A surface of helices and loops poses a mixed chemical problem: a binder must cover nonpolar side chains without stranding nearby charges and backbone groups away from water. The site considered here, on cyanate hydratase from Sordariomyceta, set alanine, leucine, isoleucine and proline among glutamate, lysine and glutamine.

Target sequence: MAQAPRLASLDSSIVDRLPAYSQTLFTAKTQAGLSFEAIAEKLGRSEVAVAAIFYGQATASAEDVEKLSELLAIPKEILAPQLMGFPDRGRAGPMPPVEPLIYRLYEIVQNYGYAYKAILNEKFGDGIMSAICFNTKVEKEIDETGAPWVVITLKGKWCVFPETASRPHVWPFKKLTRSKATVHSFLEGE

Starting nanobody (VHH): QVQLVESGGGLVQAGGSLRLSCAASGFILNTPQMWWYRQAPGKEREWVAAINVIIGMPWYADSVKGRFTISRDNAKNTVYLQMNSLKPEDTAVYYCNVRVVKGKASIEEYWGQGTQVTVSA

Co-folded model of the target and the binder:
């Protein structure tokens, strides 16, 4: 009566845009009966980080390759040169995405991106949230009626836009002199 | 009690052929993966070939590709390494290796005793 685990498989619609090793990794994952959660726990990585390696969007460390080799039963000598290189991240395909689940993630940005931007600018100033110094996770919540809810957490470091072309936002307001760098800001103390 | 026994090693002249066997016994588990490694004196053990019958892929190290062929006889629970066009550099003790999954993400590894292959000039 127990059901087999439902495991993500590689969608045929994207296969041609992925490195060949993506097929190998997904096939081995299916044969091992491992979820991304199980693999992530063993690697000490997030689920999304592991999935990104499978999709050719992230690099694996030597330690990641050792553990993947054990879990997936693929020789590390096959994995290392493929996973430790520099990924070709230009394979994303056309925008907007047509896959319905992915389209809804895009639609969130379409509908609320400028609201997010306005609030982020008020809280942090002129800059961006890093997608490199970045963590994300996907969780499931069940409400009182038994209905499932998706929770996606995005946590990225705030990066100020480069100052190479702009001045600091702080101005010395009390006086201006030839040695203006020497004393100014410091009159305010802040 | 998993046991692996390699056989088929010996002395052969360069350009010759040998066929190694690795017979597995005591297996109760579904084990799709068998591996060959080799170790020359004073060198580290190096991977040679692997086969996974479920994935349908044999894999070979670059140094043996095109010369060695790995195969499996499911009825005998035996893996073979056909070694053709042997070179003196192929001289080593050859080991088979099996990895057995014990529960989720838990893997045990077993090694045979090894069989000596010596390739003379």
């Amino acid at each position: 009566m127990a059901q087999a685990p439902r495991l993500a498989s590689l969608d045929s619609s994207i296969v041609d845009r992925l490195p060949a090793y993506s097929q190998t990794l997904f096939t081995a994952k299916t044969q091992a009966g491992l979820s991304f959660e199980a693999i992530a726990e063993k690697l000490g990585r997030s689920e999304v980080a592991v999935a990104a390696i499978f999709y050719g969007q992230a690099t694996a460390s030597a330690e990641d390759v050792e553990k993947l080799s054990e879990l997936l039963a693929i020789p590390k000598e096959i994995l290392a040169p493929q996973l430790m290189g520099f990924p070709d991240r230009g394979r994303a395909g056309p925008m907007p995405p047509v896959e319905p689940l992915i389209y809804r993630l895009y639609e969130i940005v379409q509908n609320y991106g400028y609201a997010y931007k306005a609030i982020l600018n008020e809280k942090f100033g002129d800059g961006i949230m890093s997608a490199i110094c970045f963590n994300t996770k996907v969780e499931k919540e069940i409400d009182e009626t038994g209905a499932p809810w998706v929770v996606i957490t995005l946590k990225g470091k705030w990066c100020v836009f480069p100052e190479t072309a702009s001045r600091p936002h702080v101005w010395p307001f009390k006086k201006l002199t030839r040695s203006k760098a020497t004393v100014h800001s410091f009159l305010e103390g802040e | 009690q998993v046991q692996l026994v390699e056989s088929g090693g010996g002395l052969v002249q360069a350009g010759g052929s040998l066929r190694l066997s690795c017979a597995a016994s005591g297996f109760i588990l579904n084990t799709p993966q068998m591996w060959w490694y080799r170790q020359a004196p004073g060198k580290e053990r190096e991977w040679v070939a692997a086969i996974n019958v479920i994935i349908g892929m044999p894999w070979y190290a670059d140094s043996v590709k095109g010369r060695f062929t790995i195969s499996r006889d499911n009825a005998k629970n035996t893996v073979y390494l056909q070694m053709n066009s042997l070179k003196p550099e192929d001289t080593a003790v050859y080991y088979c290796n099996v990895r057995v999954v014990k529960g989720k993400a838990s893997i045990e590894e077993y090694w045979g005793q090894g069989t000596q292959v010596t390739v003379s000039a």

Numbering runs sequentially along each chain, not by an antibody scheme, and all mutations were in the binder. Every structure and outcome below was predicted by a model, and none was tested experimentally.

## Mutant 1

Val101→Arg was predicted to bind tighter than the starting nanobody and became the working design. With valine at this CDR3 position, the binder had no reliable placement on the target. Arginine hydrogen-bonded to the backbone of target Leu71, so its long reach and donor groups may have supplied an anchor.

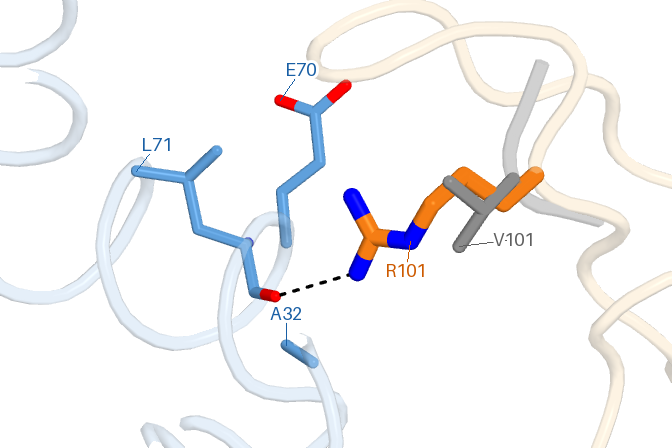
Val101→Arg near target Ala32, Glu70 and Leu71, with the old side chain gray, the new one orange and target residues blue. Only one of the repeated predictions is pictured each time, with dashes for its possible hydrogen bonds; a bond that most other predictions lack is treated as absent in the text.

## Mutant 2

Ala105→Ile + Ile107→Pro, both in CDR3, stabilized the modelled complex and were carried forward. Alanine had only grazed target Lys42, whereas isoleucine rested against target Leu34. Position 107 stayed against target Glu70, and binder Arg101 gained contact with target Ala32. The larger nonpolar side chain at 105 plausibly helped, although neither mutation was tested alone.

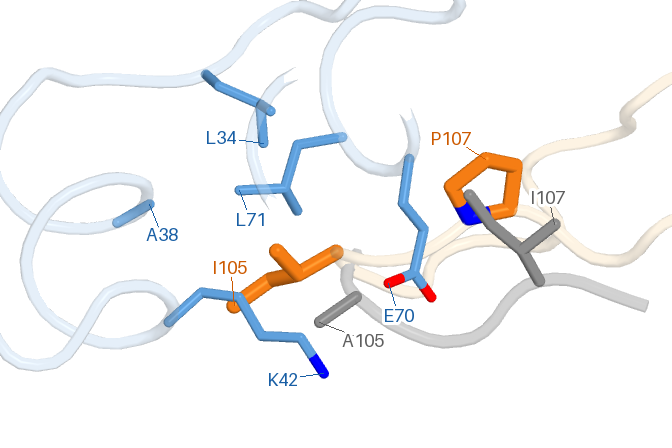
Ala105→Ile + Ile107→Pro with target Leu34, Ala38, Lys42, Glu70 and Leu71.

## Mutant 3

Introduced into the working design, Lys104→Pro was a large setback for predicted binding and was dropped. This CDR3 lysine had made no lasting target contact, yet the mutant could not be placed reliably. Proline restricts the backbone and may have distorted the loop.

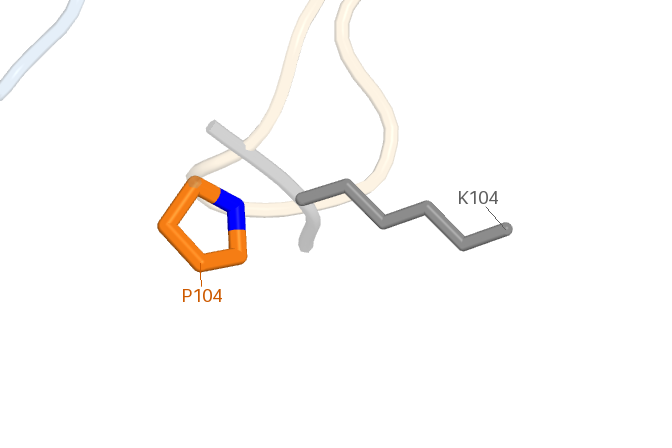
Lys104→Pro, with no target residue near enough to draw.

## Mutant 4

With Trp35→Arg + Trp59→Val + Ser106→Asn, the binder was expected to bind far less tightly, and the set was discarded. Binder Trp35 (CDR1) had covered target Ala73, Ile74 and Pro75, and binder Trp59 (CDR2) target Ile74, Pro75 and Ile78. The CDR3 serine had hydrogen-bonded to target Lys42 and Glu70. No dependable binding mode remained, perhaps because two aromatic rings had left a nonpolar patch, though the serine change could also have contributed.

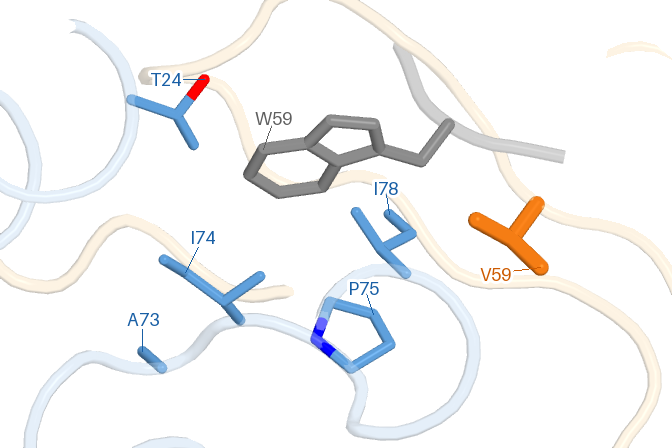
Trp59→Val with target Thr24, Ala73, Ile74, Pro75 and Ile78.

## Mutant 5

For Ala50→Tyr + Pro107→Lys, computed binding deteriorated sharply relative to the working design, and neither was kept. The CDR2 alanine had brushed target Pro75, and the proline had lain against target Glu70; the mutant's placement was uncertain. Tyrosine may have been too bulky, and any attraction between lysine and glutamate did not rescue the pair.

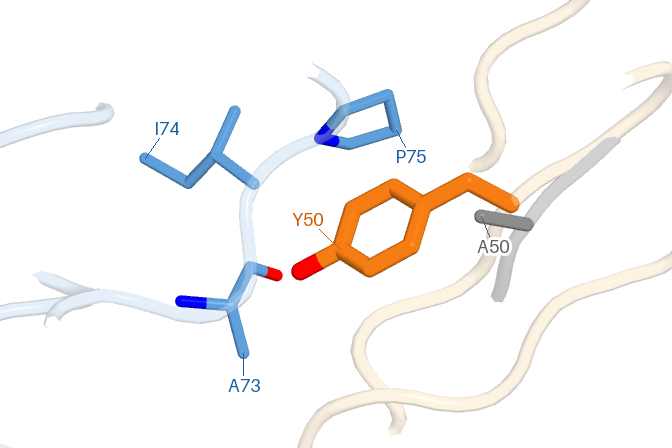
Ala50→Tyr, laid onto the earlier design's pose, with target Ala73, Ile74 and Pro75.

## Mutant 6

The Pro58→Thr mutant and the working design were predicted to bind about the same, so proline stayed. Neither residue at this CDR2 position made persistent contact with the target, consistent with a neutral exchange.

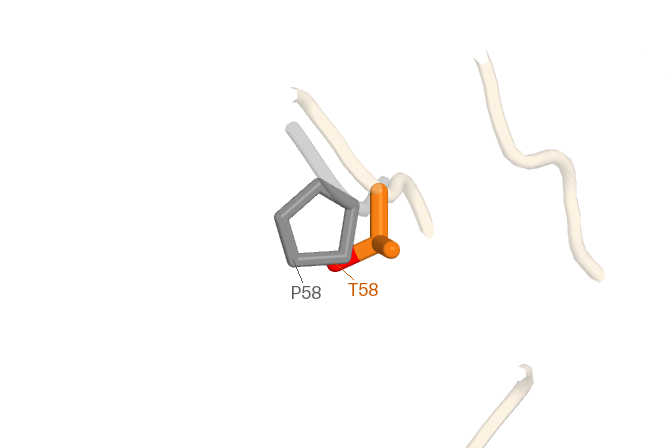
Pro58→Thr, with no target residue within drawing range.

## Mutant 7

Pro32→Ile + Ile54→Leu + Pro107→Val stabilized the predicted complex, giving a new working design. Binder positions 32 (CDR1) and 54 (CDR2) had only skimmed target Gln31. Now the isoleucine met target Ala73, the leucine lay against target Gln31 and Ala32, and the valine maintained contact with target Glu70.

Binder Asn52 traded its hydrogen bond to target Gln31 for bonds to the backbone of target Leu72 and Ala73, and binder Ala50 settled against target Pro75. Meanwhile binder Gln33 eased away from target Ala73, and binder Arg101 from target Ala32. A better overall fit seemed likely, but no single mutation could take the credit.

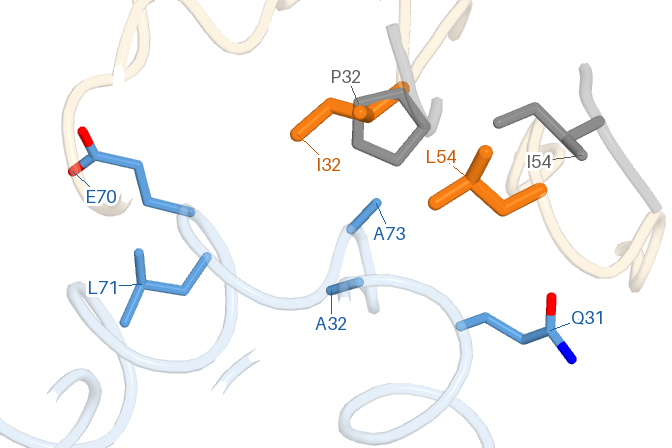
Pro32→Ile + Ile54→Leu, with the old binder laid onto the new pose, near target Gln31, Ala32 and Ala73.

## Mutant 8

Met57→Glu, in CDR2, was a setback for modelled binding and was not retained. Neither side chain engaged the target steadily. Binder Gln33 regained contact with target Ala73, while binder Arg99 lost contact with target Glu70. These indirect shifts did not clearly explain the result.

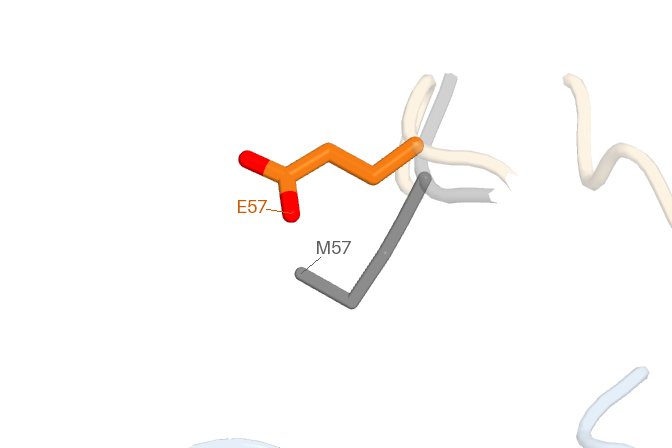
Met57→Glu, with no target residue close enough to show.

## Mutant 9

With Asn30→Pro + Val107→Ile, the binder was expected to bind much less tightly, and the working design stood. Position 30 (CDR1) had no stable target contact before or after, and position 107 still met target Glu70. Binder Gln33 and Arg99 shifted as in mutant 8. The contacts left the size of the loss unexplained; proline may have strained CDR1.

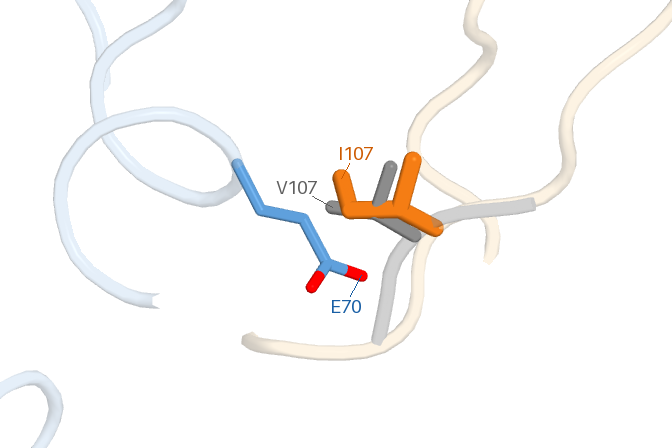
Val107→Ile beside target Glu70.

## Mutant 10

For Arg101→Trp, predicted binding deteriorated greatly, so arginine stayed. Arginine had bonded to the backbone of target Leu71, whereas tryptophan, like the original valine, gave no well-defined complex. This suggested that the position needed a flexible hydrogen-bond donor more than nonpolar bulk.

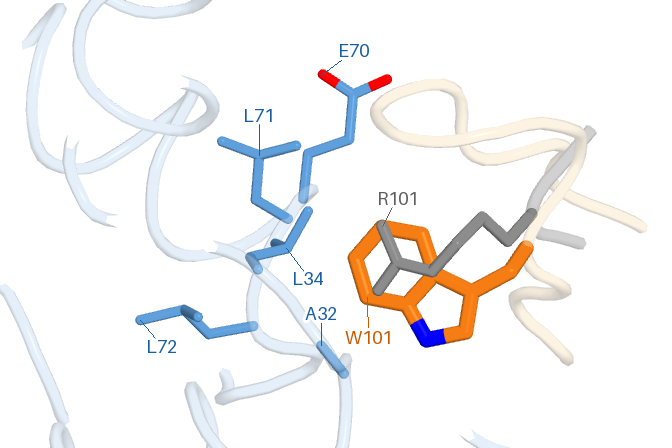
Arg101→Trp with target Ala32, Leu34, Glu70, Leu71 and Leu72.

## Mutant 11

Against the working design, Ile55→Phe was computed to bind far more weakly and was rejected. This CDR2 position kept contact with target Gln31 but moved from target Thr27 to Ala28. Binder Gln33 gained packing and a backbone hydrogen bond at target Ala73, but binder Trp35 lost target Ala73 and Ile74, and binder Ala50 lost target Pro75. The larger ring may have levered the binder off that nonpolar loop.

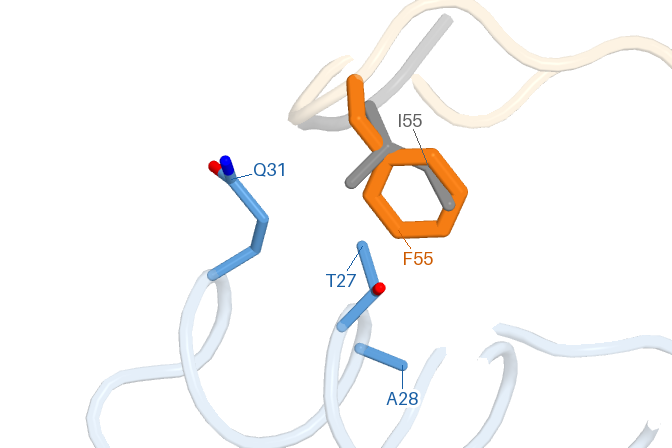
Ile55→Phe with target Thr27, Ala28 and Gln31.

## Mutant 12

Ile32→Ala + Ala50→Met strongly destabilized the modelled complex and were dropped. The isoleucine had contacted target Ala73 and the alanine target Pro75; afterwards, no trustworthy arrangement emerged. Crowding at position 50 would also fit the tyrosine result, but neither enlargement was tested alone, and shrinking position 32 may have cost packing too.

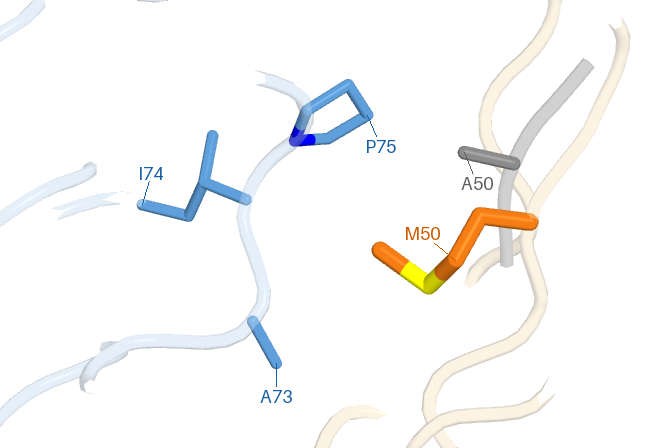
Ala50→Met with target Ala73, Ile74 and Pro75.

## Mutant 13

Introduced into CDR3, Arg99→Met + Ile105→Asp + Val107→Thr were a major setback for predicted binding and were discarded. Positions 99 and 107 had leaned on target Glu70, and binder Ile105 by now nestled among target Ala38, Glu41, Lys42 and Leu71. The mutant had no convincing placement. Burying aspartate near a glutamate could have been costly, although the three effects were not separated.

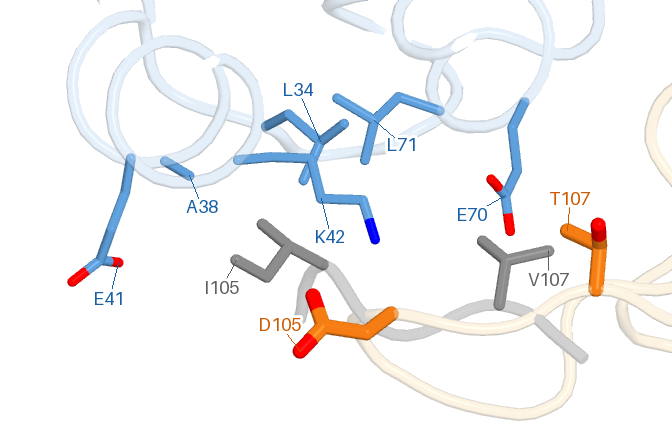
Ile105→Asp + Val107→Thr with target Ala38, Glu41, Lys42, Glu70 and Leu71.

## Mutant 14

With Gln33→Thr + Val107→Ile, the binder was expected to bind less tightly, and neither was adopted. The CDR1 glutamine had lightly touched target Ser69 and Ala73; threonine hydrogen-bonded to the latter's backbone. Position 107 remained on target Glu70. However, binder Asn52 switched from the backbone of target Leu72 and Ala73 back to target Gln31, and binder Ala50 lost target Pro75. The new bond apparently did not repay these losses.

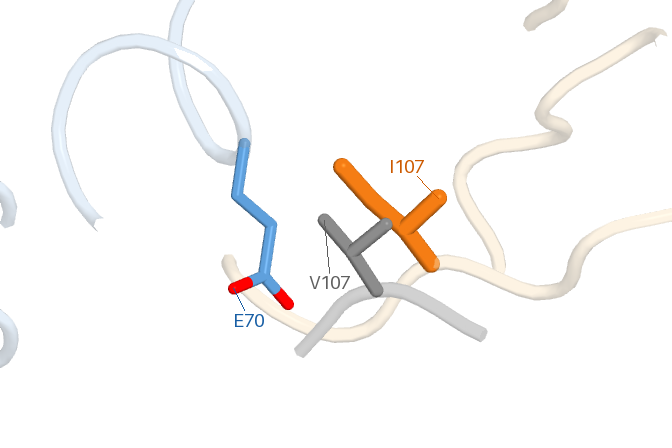
Val107→Ile next to target Glu70.

## Mutant 15

For Ile32→Tyr + Trp59→Leu + Ile105→Phe, computed binding deteriorated severely, leaving the working design in place. Position 32 had covered target Ala73, position 59 the patch around target Pro75, and position 105 the surface around target Lys42. The mutant lacked a reliable binding mode. Crowding by the new rings or loss of tryptophan's broad face could each have been responsible.

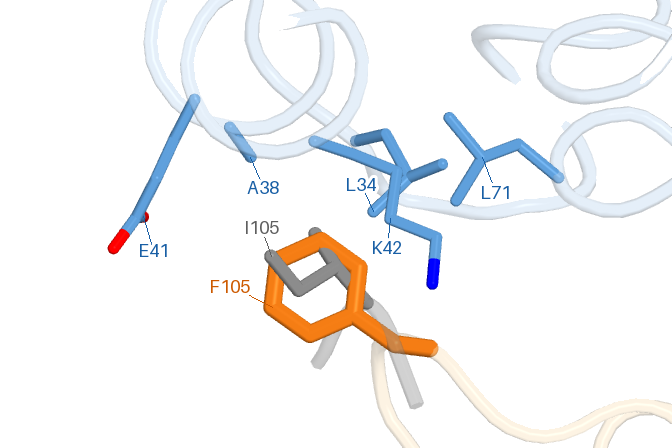
Ile105→Phe with target Leu34, Ala38, Glu41, Lys42 and Leu71.

## Mutant 16

Gln33→Gly was predicted to bind tighter than the working design and was kept. Glutamine had grazed target Ser69 and Ala73, glycine grazed only the latter, and binder Arg99 lost contact with target Glu70. No new contact explained the gain; removing a poorly used side chain may have let its neighbours fit more comfortably.

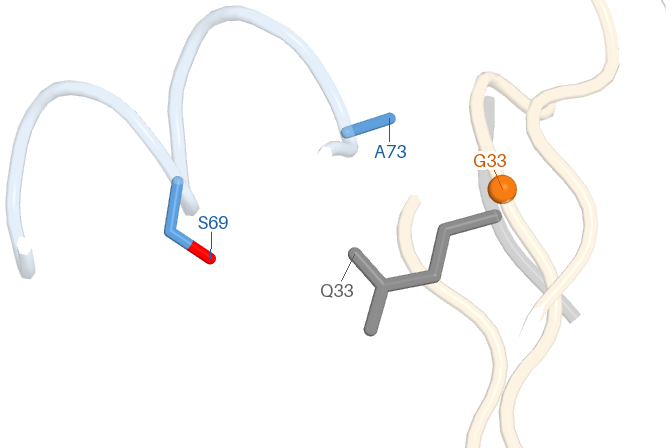
Gln33→Gly with target Ser69 and Ala73.

## What the target favored

Mutant 16 was the best design overall, with far better predicted binding than the start and a confidently modelled interface. It carried Pro32→Ile + Gln33→Gly + Ile54→Leu + Val101→Arg + Ala105→Ile + Ile107→Val.

Final sequence: QVQLVESGGGLVQAGGSLRLSCAASGFILNTIGMWWYRQAPGKEREWVAAINVLIGMPWYADSVKGRFTISRDNAKNTVYLQMNSLKPEDTAVYYCNVRVRKGKISVEEYWGQGTQVTVSA

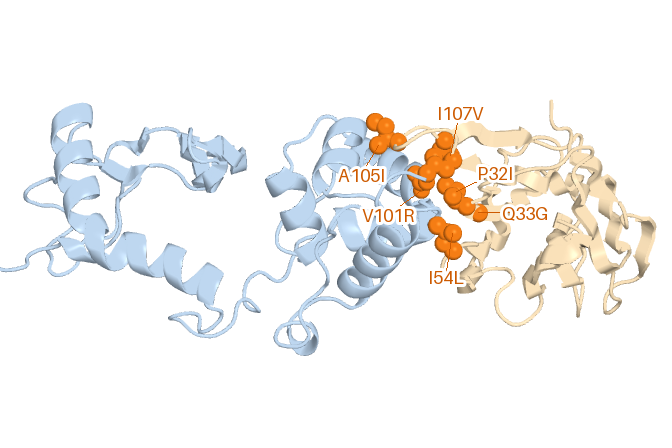
The whole final complex, with the target pale blue, the binder pale orange and side chains that differ from the start as orange spheres.

The predictions favored broad nonpolar cover over target Ala73, Ile74, Pro75 and Ile78, supplied by binder Trp35, Trp59 and framework Trp47, alongside Ile32 and a small Ala50. Aliphatic side chains suited the helices: binder Leu54 and Ile55 around target Gln31, binder Ile105 between target Ala38 and Leu71, and binder Val107 against target Glu70. The hydrogen bonds ran from binder Arg101 and Asn52 to the backbone of target Leu71 through Ala73, and glycine was preferred at binder position 33.

Single mutations in the binder argued against aromatic rings at 55 and 101, proline at 104 and glutamate at 57. Combined mutations argued, less conclusively, against enlarging position 50, replacing Trp35 or Trp59, or putting aspartate or phenylalanine at 105.